# Editing a minibinder against a class I SAM-dependent methyltransferase

The target was a class I SAM-dependent methyltransferase from Bacillaceae, possibly a single domain of the full protein, and the design was an 80-residue minibinder. All structures and binding effects described here were computed, and would need testing in the laboratory.

Target sequence: MDFTKNHKINLTKEMETLLISLKAKAKDSFSKHSNLHDKKAADILQMIDYDFEKLSHFGNEMMVIRAKQLDTWLQEFIKKQPDAIVLNLGCGLDTRIVRINPPSTIQWFDVDFPEVIDLRKSFFPIKKATR

Starting binder: DEDDEELEKVFKNYDIPLSDEEKKKLKDFLRYVKKEFGKDSKLFKAVKSILFDFLKSKDKKSIDLIKKLLGGKFAIIVSN

The two are predicted to dock like this:
């Protein structure tokens, strides 16, 4: 798999949804009042050879707000249960594991379809189970 | 429940080293996930597939993970 900006993605409609969410989080990271501070999302966006300007802005702010709410809930949960299992379903290209930075005692599973997990591996080191 | 029957077949066919109480809790867990996401949802099917793969592998790490899951120390997040 090529990690350069020459990596061409053959998109289905489902894959476009992943890129819209990624762009929303990357755009948030450039805002003065960023909610997520998601530098990794910005880095991944720059690694993908795709014209992100053709993607819609629909729902961008709500995607970021929801992601922040889930991050907050999960951080509170991990504080209380630092040795738990986390199942992150429909992970896509989301960078929640980086944003949360859980303690090594957390067992974290990023779960999506195999083709999505394969794409995800291009941008994340394999340190925890993904599926 | 059809998923209960599938679990029982795996328990029997693979001689899974779980107690009767642990087997019951695993059925309850799968029913909980099915209720939360719907039996036809892609998310429920993914969780079920992972669980069955761990059971069929029978390695110590997979069984220890299942036992930890059954202890109630888990969170399920649906990403956007």
């Amino acid at each position: 798999m090529d990690f350069t900006k020459n990596h061409k993605i053959n998109l289905t409609k489902e894959m476009e949804t992943l890129l819209i969410s990624l762009k929303a989080k990357a755009k948030d990271s450039f805002s003065k009042h960023s909610n997520l501070h998601d530098k990794k999302a910005a880095d991944i966006l720059q690694m993908i050879d795709y014209d992100f300007e053709k993607l819609s802005h629909f729902g961008n702010e709500m995607m970021v707000i929801r992601a922040k709410q889930l991050d907050t809930w999960l951080q509170e949960f991990i504080k209380k249960q630092p040795d738990a299992i986390v199942l992150n379903l429909g992970c896509g290209l989301d960078t929640r594991i980086v944003r949360i930075n859980p303690p090594s005692t957390i067992q974290w599973f990023d779960v999506d379809f195999p083709e999505v997990i394969d794409l995800r591996k291009s941008f994340f080191p394999i340190k925890k189970a993904t599926r | 429940d059809e998923d209960d029957e599938e679990l029982e077949k795996v328990f029997k066919n693979y001689d899974i080293p779980l107690s009767d109480e642990e087997k019951k809790k695993l059925k309850d867990f799968l029913r909980y996930v099915k209720k939360e996401f719907g039996k036809d949802s892609k998310l429920f099917k993914a969780v079920k597939s992972i669980l069955f793969d761990f059971l069929k592998s029978k390695d110590k790490k997979s069984i220890d993970l299942i036992k930890k899951l059954l202890g109630g120390k888990f969170a399920i997040i649906v990403s956007n």

The target's site centered on a strand bearing I85, L87 and L89, with F109 and V111 extending the hydrophobic surface. Helical residues L70, W73, L74 and F77 formed another nonpolar patch, and the target's polar groups included R66, D83, D94, R96, Q107 and R131.

In the starting model, the binder's only strand paired with the target's through backbone hydrogen bonds, while binder helices 2, 3 and 4 added side-chain contacts. Each trial edited the best design so far, called the baseline, and was compared with it.

## Trial 1: D53E

Binder D53, in helix 3, formed a salt bridge with target R131. Checked in silico, D53E looked like a wash, and the baseline stayed.

Glutamate kept the charge and added a methylene, but found no steady partner on the target. The salt bridge probably contributed little, as is common for ion pairs exposed to water.

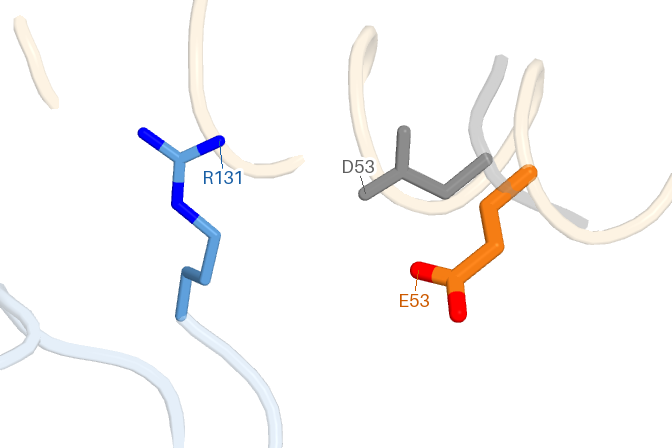
D53E beside target R131, with the old side chain in gray, the new one in orange and the target in blue. Each close-up shows one of several predicted models, with close polar atoms joined by dashes; the description keeps to bonds found in a majority of the models.

## Trial 2: L43F and I76R

Binder L43, in helix 3, rested on target L89, and I76, in the binder's strand, lay against target L87 and L89. When L43F and I76R were put into the binder, predicted affinity fell sharply, and both were dropped.

The variant could not be placed reliably on the target. Arginine was a plausible culprit, since burying a charge against leucines is costly, but this trial did not separate the edits.

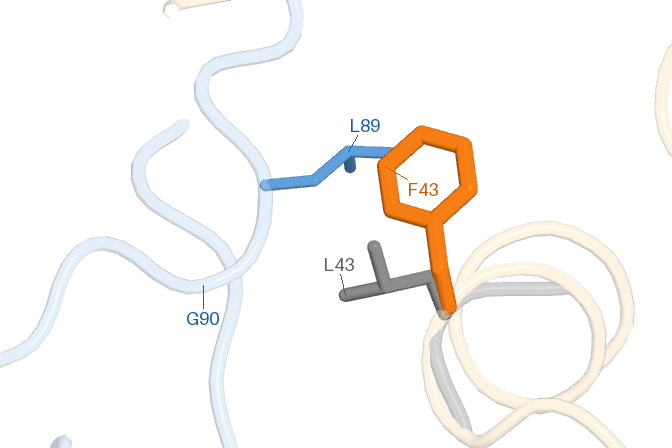
L43F near target L89 and G90, with the variant laid onto the earlier design's pose.

## Trial 3: L65Y

Binder L65, in helix 4, nestled among target I85, Q107 and F109. In comparison to the baseline, the binder carrying L65Y showed a loss of predicted affinity and was set aside.

No trustworthy binding arrangement emerged, so the new contacts were unknown. Tyrosine's large, rigid ring may have needed more room than this spot offered.

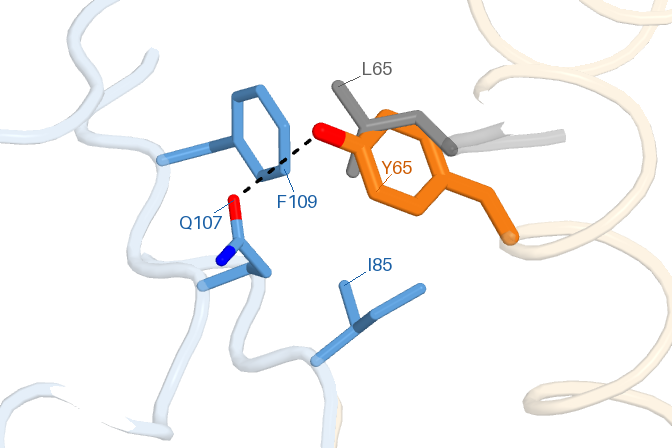
L65Y with target I85, Q107 and F109.

## Trial 4: A46Q and L65T

Binder A46, in helix 3, only grazed target V111, while L65 sat against target I85, Q107 and F109. The variant with A46Q and L65T looked like a far better binder in the predictions, and became the baseline.

Q46 reached target V111 and D112. T65 kept contact with target I85 and hydrogen-bonded to Q107, although binder S79 lost its hydrogen bond to target N88. Glutamine may have filled space that alanine left empty, and threonine's hydroxyl and methyl plausibly suited a partly polar surface. Neither edit could be credited alone.

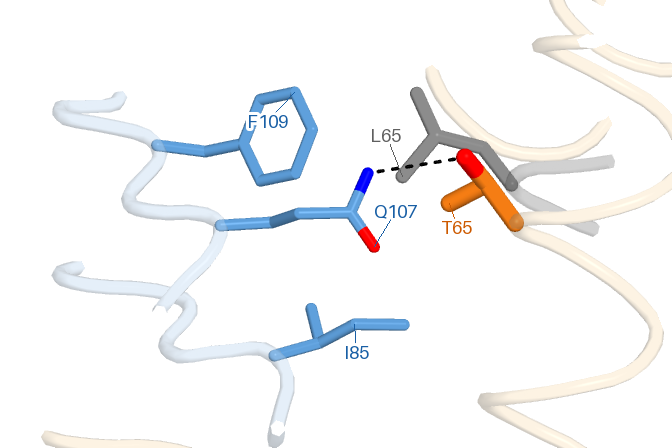
L65T with target I85, Q107 and F109.

## Trial 5: I50L

Binder I50, in helix 3, pressed against target V111. Predicted affinity for the I50L variant went up, and the edit was carried forward.

L50 made only light contact with target L87, F109, V111 and R131, which did not clearly explain the gain. Leucine branches farther from the backbone than isoleucine and generally suits helices better, so it may have fitted with less strain.

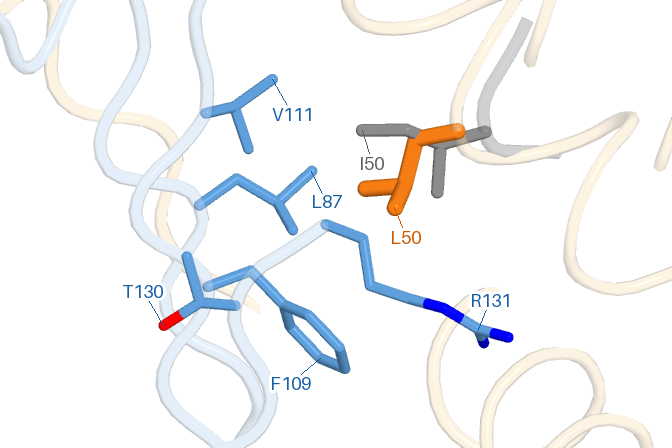
I50L among target L87, F109, V111 and R131.

## Trial 6: L69G and N80E

Binder L69, in helix 4, leaned on target I85, and the terminal N80 brushed target S21, K25, M63, R66 and D94. Once L69G and N80E were introduced, the modelled interaction weakened greatly, and neither was kept.

The complex was too uncertain for contacts to be assigned. Glycine removed a hydrophobic side chain and may have loosened the helix, while glutamate added charge near both basic and acidic groups. Either could have contributed.

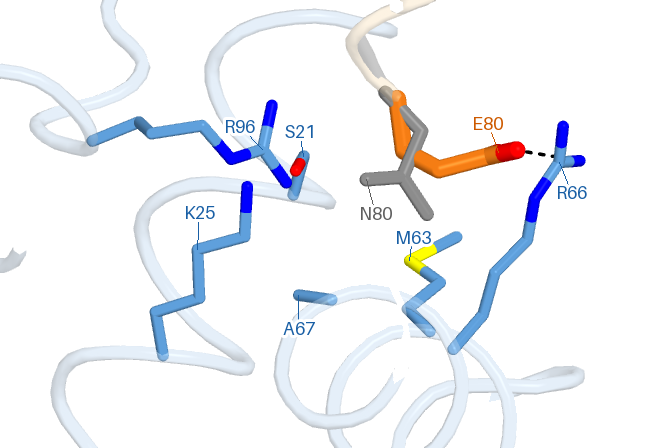
N80E near target S21, K25, M63, R66 and R96.

## Trial 7: K73T

Binder K73, in the loop before the strand, formed a salt bridge with target D83, touched A84 and shared a backbone hydrogen bond with I85. Checked in silico, K73T looked like a downgrade and was discarded.

T73 preserved the backbone bond and the contact with target A84, but not the salt bridge. Binder T65 also lost its packing against target I85, as did binder A75 and I77 against target W73. The ion pair may therefore have helped seat the neighboring segments.

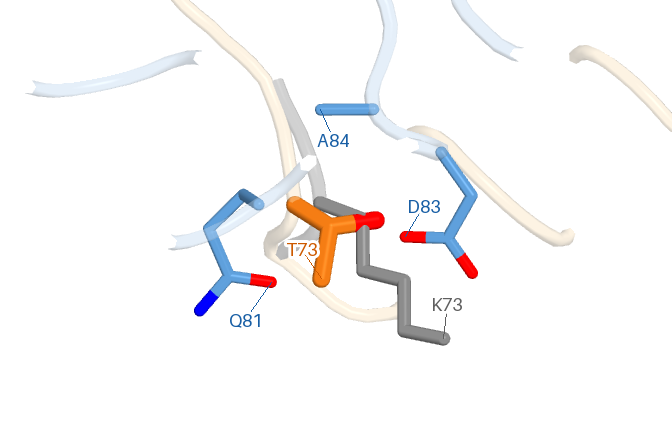
K73T beside target Q81, D83 and A84.

## Trial 8: F54L and S79L

Binder F54, in helix 3, lay against target F109. Binder S79, just past the strand, hydrogen-bonded to target R96 and paired with the backbone of L89. When F54L and S79L went into the binder, computed affinity fell steeply, so the baseline stood.

L54 had no lasting target contact. L79 kept the backbone pairing but exchanged the bond to target R96 for packing against G90, C91 and D94, and binder V78 lost its backbone hydrogen bond to target R66. Leucine may have shielded the target's D94 from water without offering a polar partner, though the two edits were entangled here.

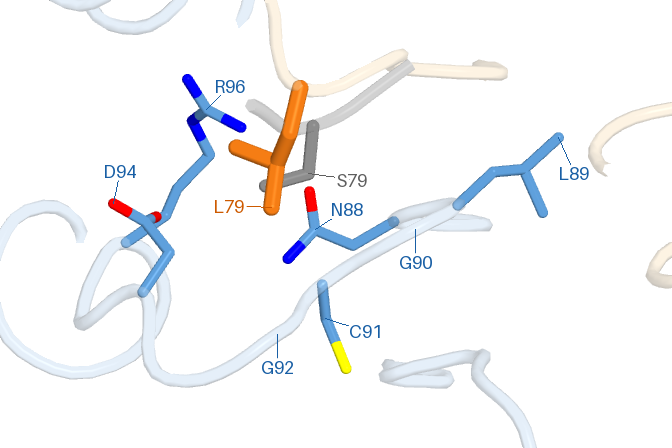
S79L with target L89, G90, C91, D94 and R96.

## Trial 9: F54L

Binder F54, which contacted target F109, was next edited alone. In comparison to the baseline, the binder carrying F54L showed essentially no change in predicted affinity and was not adopted.

Again L54 lacked a steady contact, and again binder V78 lost its bond to target R66. Both losses were apparently tolerable, which pointed to S79L, alone or in combination, as the source of the drop in trial 8.

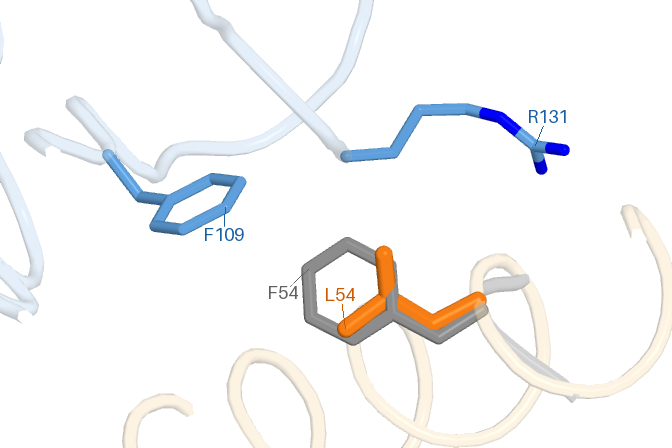
F54L near target F109 and R131.

## Trial 10: F74W and I77F

In the binder's strand, F74 touched target I85, while I77 lay against target W73 and L74 and paired with the backbone of L87 and L89. The variant with F74W and I77F looked like a far worse binder in the predictions and was rejected.

Both residues kept those contacts, and the new phenylalanine also reached target L70. Elsewhere, binder L69 lost target I85, V78 lost its bond to target R66, and S79 traded target R96 for N88 and D94. The added bulk may have displaced nearby residues, though which ring mattered was unresolved.

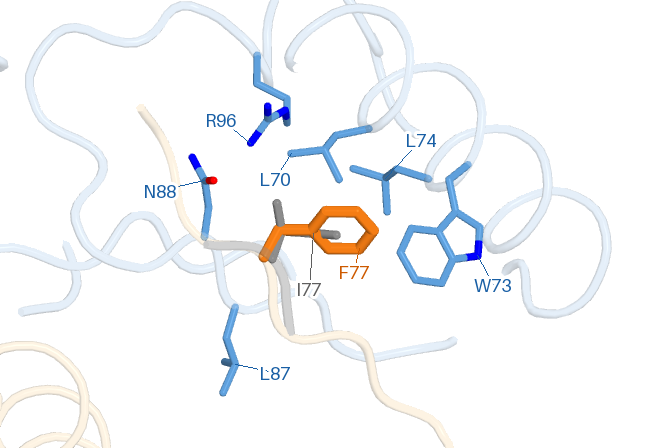
Binder edit I77F among target L70, W73, L74 and L87.

## Trial 11: K68Y

Binder K68, in helix 4, hydrogen-bonded to target Q107 and the D83 backbone, and ran along A84 and I85. Predicted affinity for the K68Y variant went far down, so lysine stayed.

Y68 still touched target I85 and made additional contacts with D83, but no longer engaged A84 or Q107. A flexible, positively charged lysine probably spanned these groups in a way that a rigid, neutral ring could not.

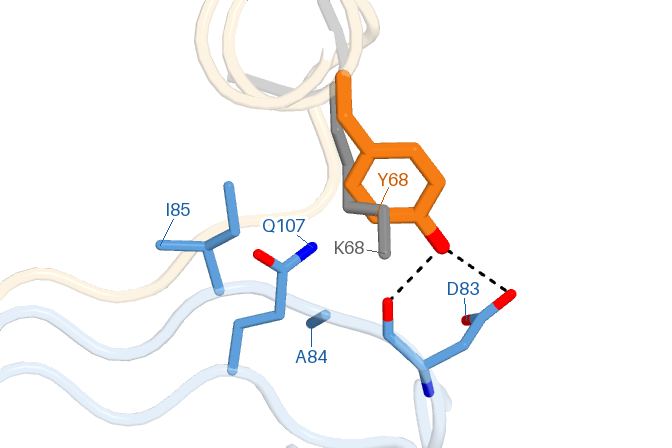
K68Y with target D83, A84, I85 and Q107.

## Trial 12: L50K

Binder L50 lightly touched target L87, F109, V111 and R131. Once L50K was introduced, the computed interaction weakened severely, and leucine was retained.

K50 packed only against target R131, and binder T65 lost contact with target I85. Unlike isoleucine or leucine, lysine brought a positive charge to a hydrophobic patch beside an arginine, which was probably costly on both counts.

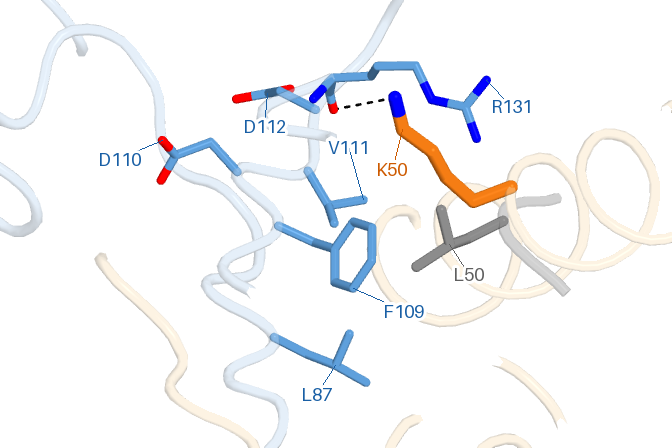
L50K among target L87, F109, V111 and R131.

## Trial 13: I77R

Binder I77 joined in the strand pairing, with its side chain against target W73 and L74. Checked in silico, I77R looked like a major downgrade and was dropped.

Arginine kept the backbone bonds and the contact with target W73, but not L74. Binder V78 lost its bond to target R66, and S79 switched from target R96 to D94. Similar shifts had accompanied phenylalanine, suggesting that this nonpolar recess preferred a compact side chain, and the charge probably added a penalty.

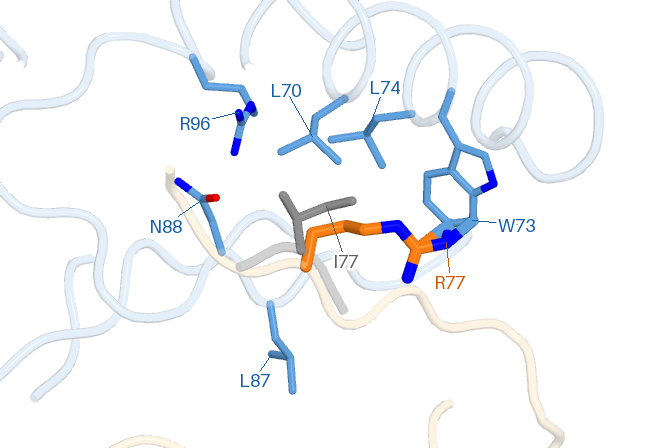
Binder edit I77R among target L70, W73, L74 and R96.

## Trial 14: L43Y

Binder L43, in helix 3, still rested on target L89. When L43Y was put into the binder, predicted affinity rose, and the variant became the baseline.

Y43 also lay against target L89. Binder S79 gained a hydrogen bond to target D94, while binder I77 lost contact with target L74. The ring may have covered the leucine more fully, though the contacts did not settle the cause. Tolerance of an aromatic here also cast more suspicion on I76R in trial 2.

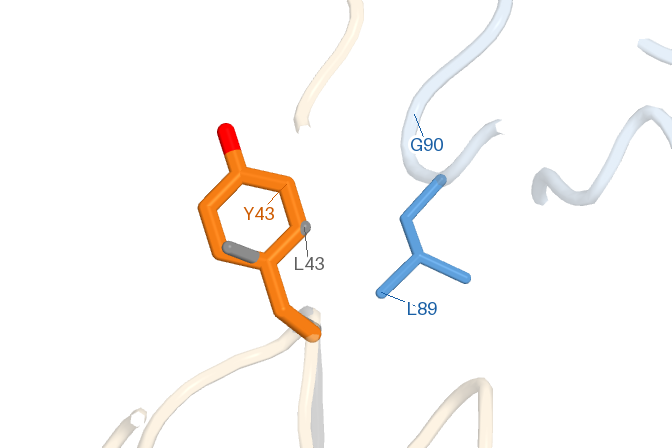
L43Y beside target L89 and G90.

## Trial 15: I63L

Binder I63, in helix 4, had no consistent contact with the target. In comparison to the baseline, the binder carrying I63L showed a loss of computed affinity and was not kept.

L63 made no steady contact either, but the binder shifted. Its Y32 met target W73, F37 moved from target L89 to L70, Y43 left target L89, and Q46 lost a hydrogen bond that it had been making to the target's G90 backbone. The edit may have altered the internal packing that positioned the helices.

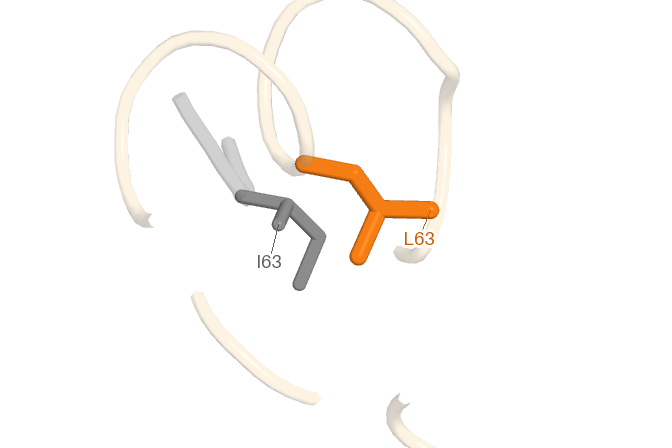
I63L, with the old binder laid onto the new pose and no target residue close enough to draw.

## Trial 16: V78P

Binder V78, at the end of the strand, skimmed target L70 and L89. In the predictions, the V78P variant looked neither better nor worse than the baseline, which remained in place.

P78 and S79 each gained a backbone hydrogen bond to target R96. Binder L50 settled against target R131, and binder I77 regained target L74. These additions brought no evident benefit, perhaps because proline's backbone constraints offset them.

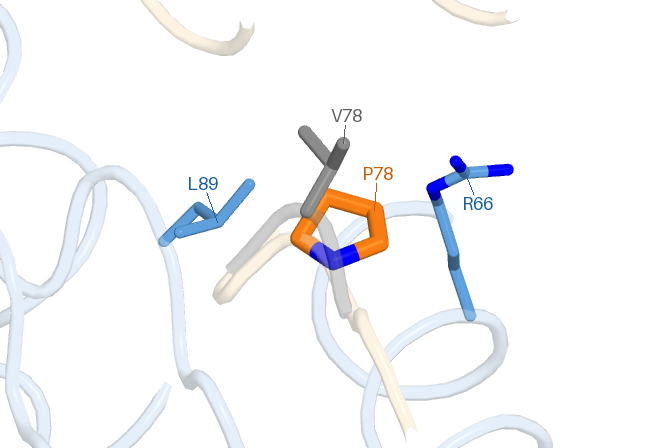
V78P near target R66 and L89.

## Trial 17: D64S

Binder D64, in helix 4, had no stable partner on the target. Predicted affinity for the D64S variant stayed about the same, and the edit was left out.

S64 likewise lacked a partner, although binder S79 gained a backbone hydrogen bond to target R96. The charge at position 64 apparently mattered little.

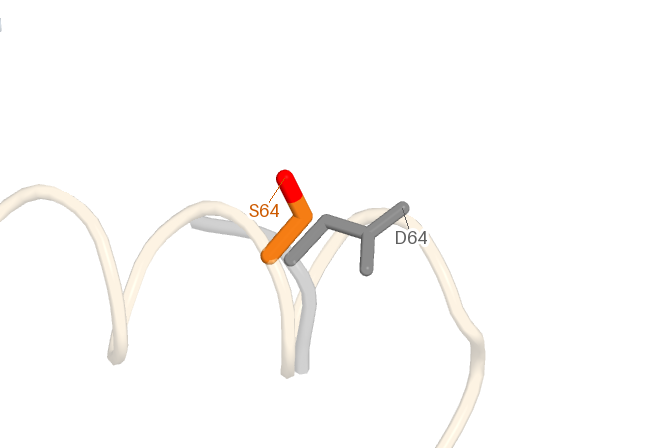
D64S, with no target residue near enough to be shown.

## The resulting design

The best design overall came from trial 14 and carried L43Y, A46Q, I50L and L65T. It was predicted to bind far better than the start, with a confidently modelled interface.

Final binder: DEDDEELEKVFKNYDIPLSDEEKKKLKDFLRYVKKEFGKDSKYFKQVKSLLFDFLKSKDKKSIDTIKKLLGGKFAIIVSN

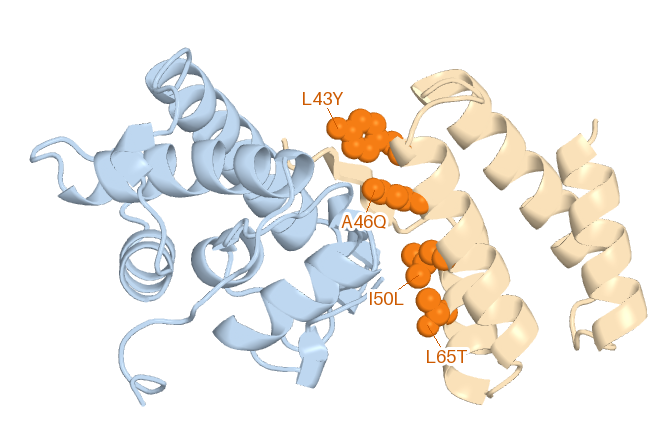
The final complex, with the target in pale blue, the binder in pale orange and the side chains that differ from the start as orange spheres.

## What this target wanted from a binder

The predictions favored backbone pairing of binder K73, A75, I77 and S79 with target I85, L87 and L89. Along this stretch they favored lysine at 73 for target D83, nonpolar residues at 74 to 76, a compact hydrophobic residue at 77, and a small polar one at 79 near target D94 and R96.

On the binder's helices, the preferred design covered target L89 with F37, Y43 and V47, placed leucine at 50, and set L69 against target I85. Binder K68 linked target D83 and Q107. Q46 and T65, supported only as a pair, hydrogen-bonded to target G90 and Q107 respectively.

The predictions disfavored positive charge at binder positions 50 and 77, tyrosine at 65 or 68, and threonine at 73, and probably also arginine at 76 and leucine at 79. Positions 53, 54, 64 and 78 tolerated the edits tried, whereas I63L warned that even a conservative edit outside the interface could shift the modelled binder and lower its predicted affinity.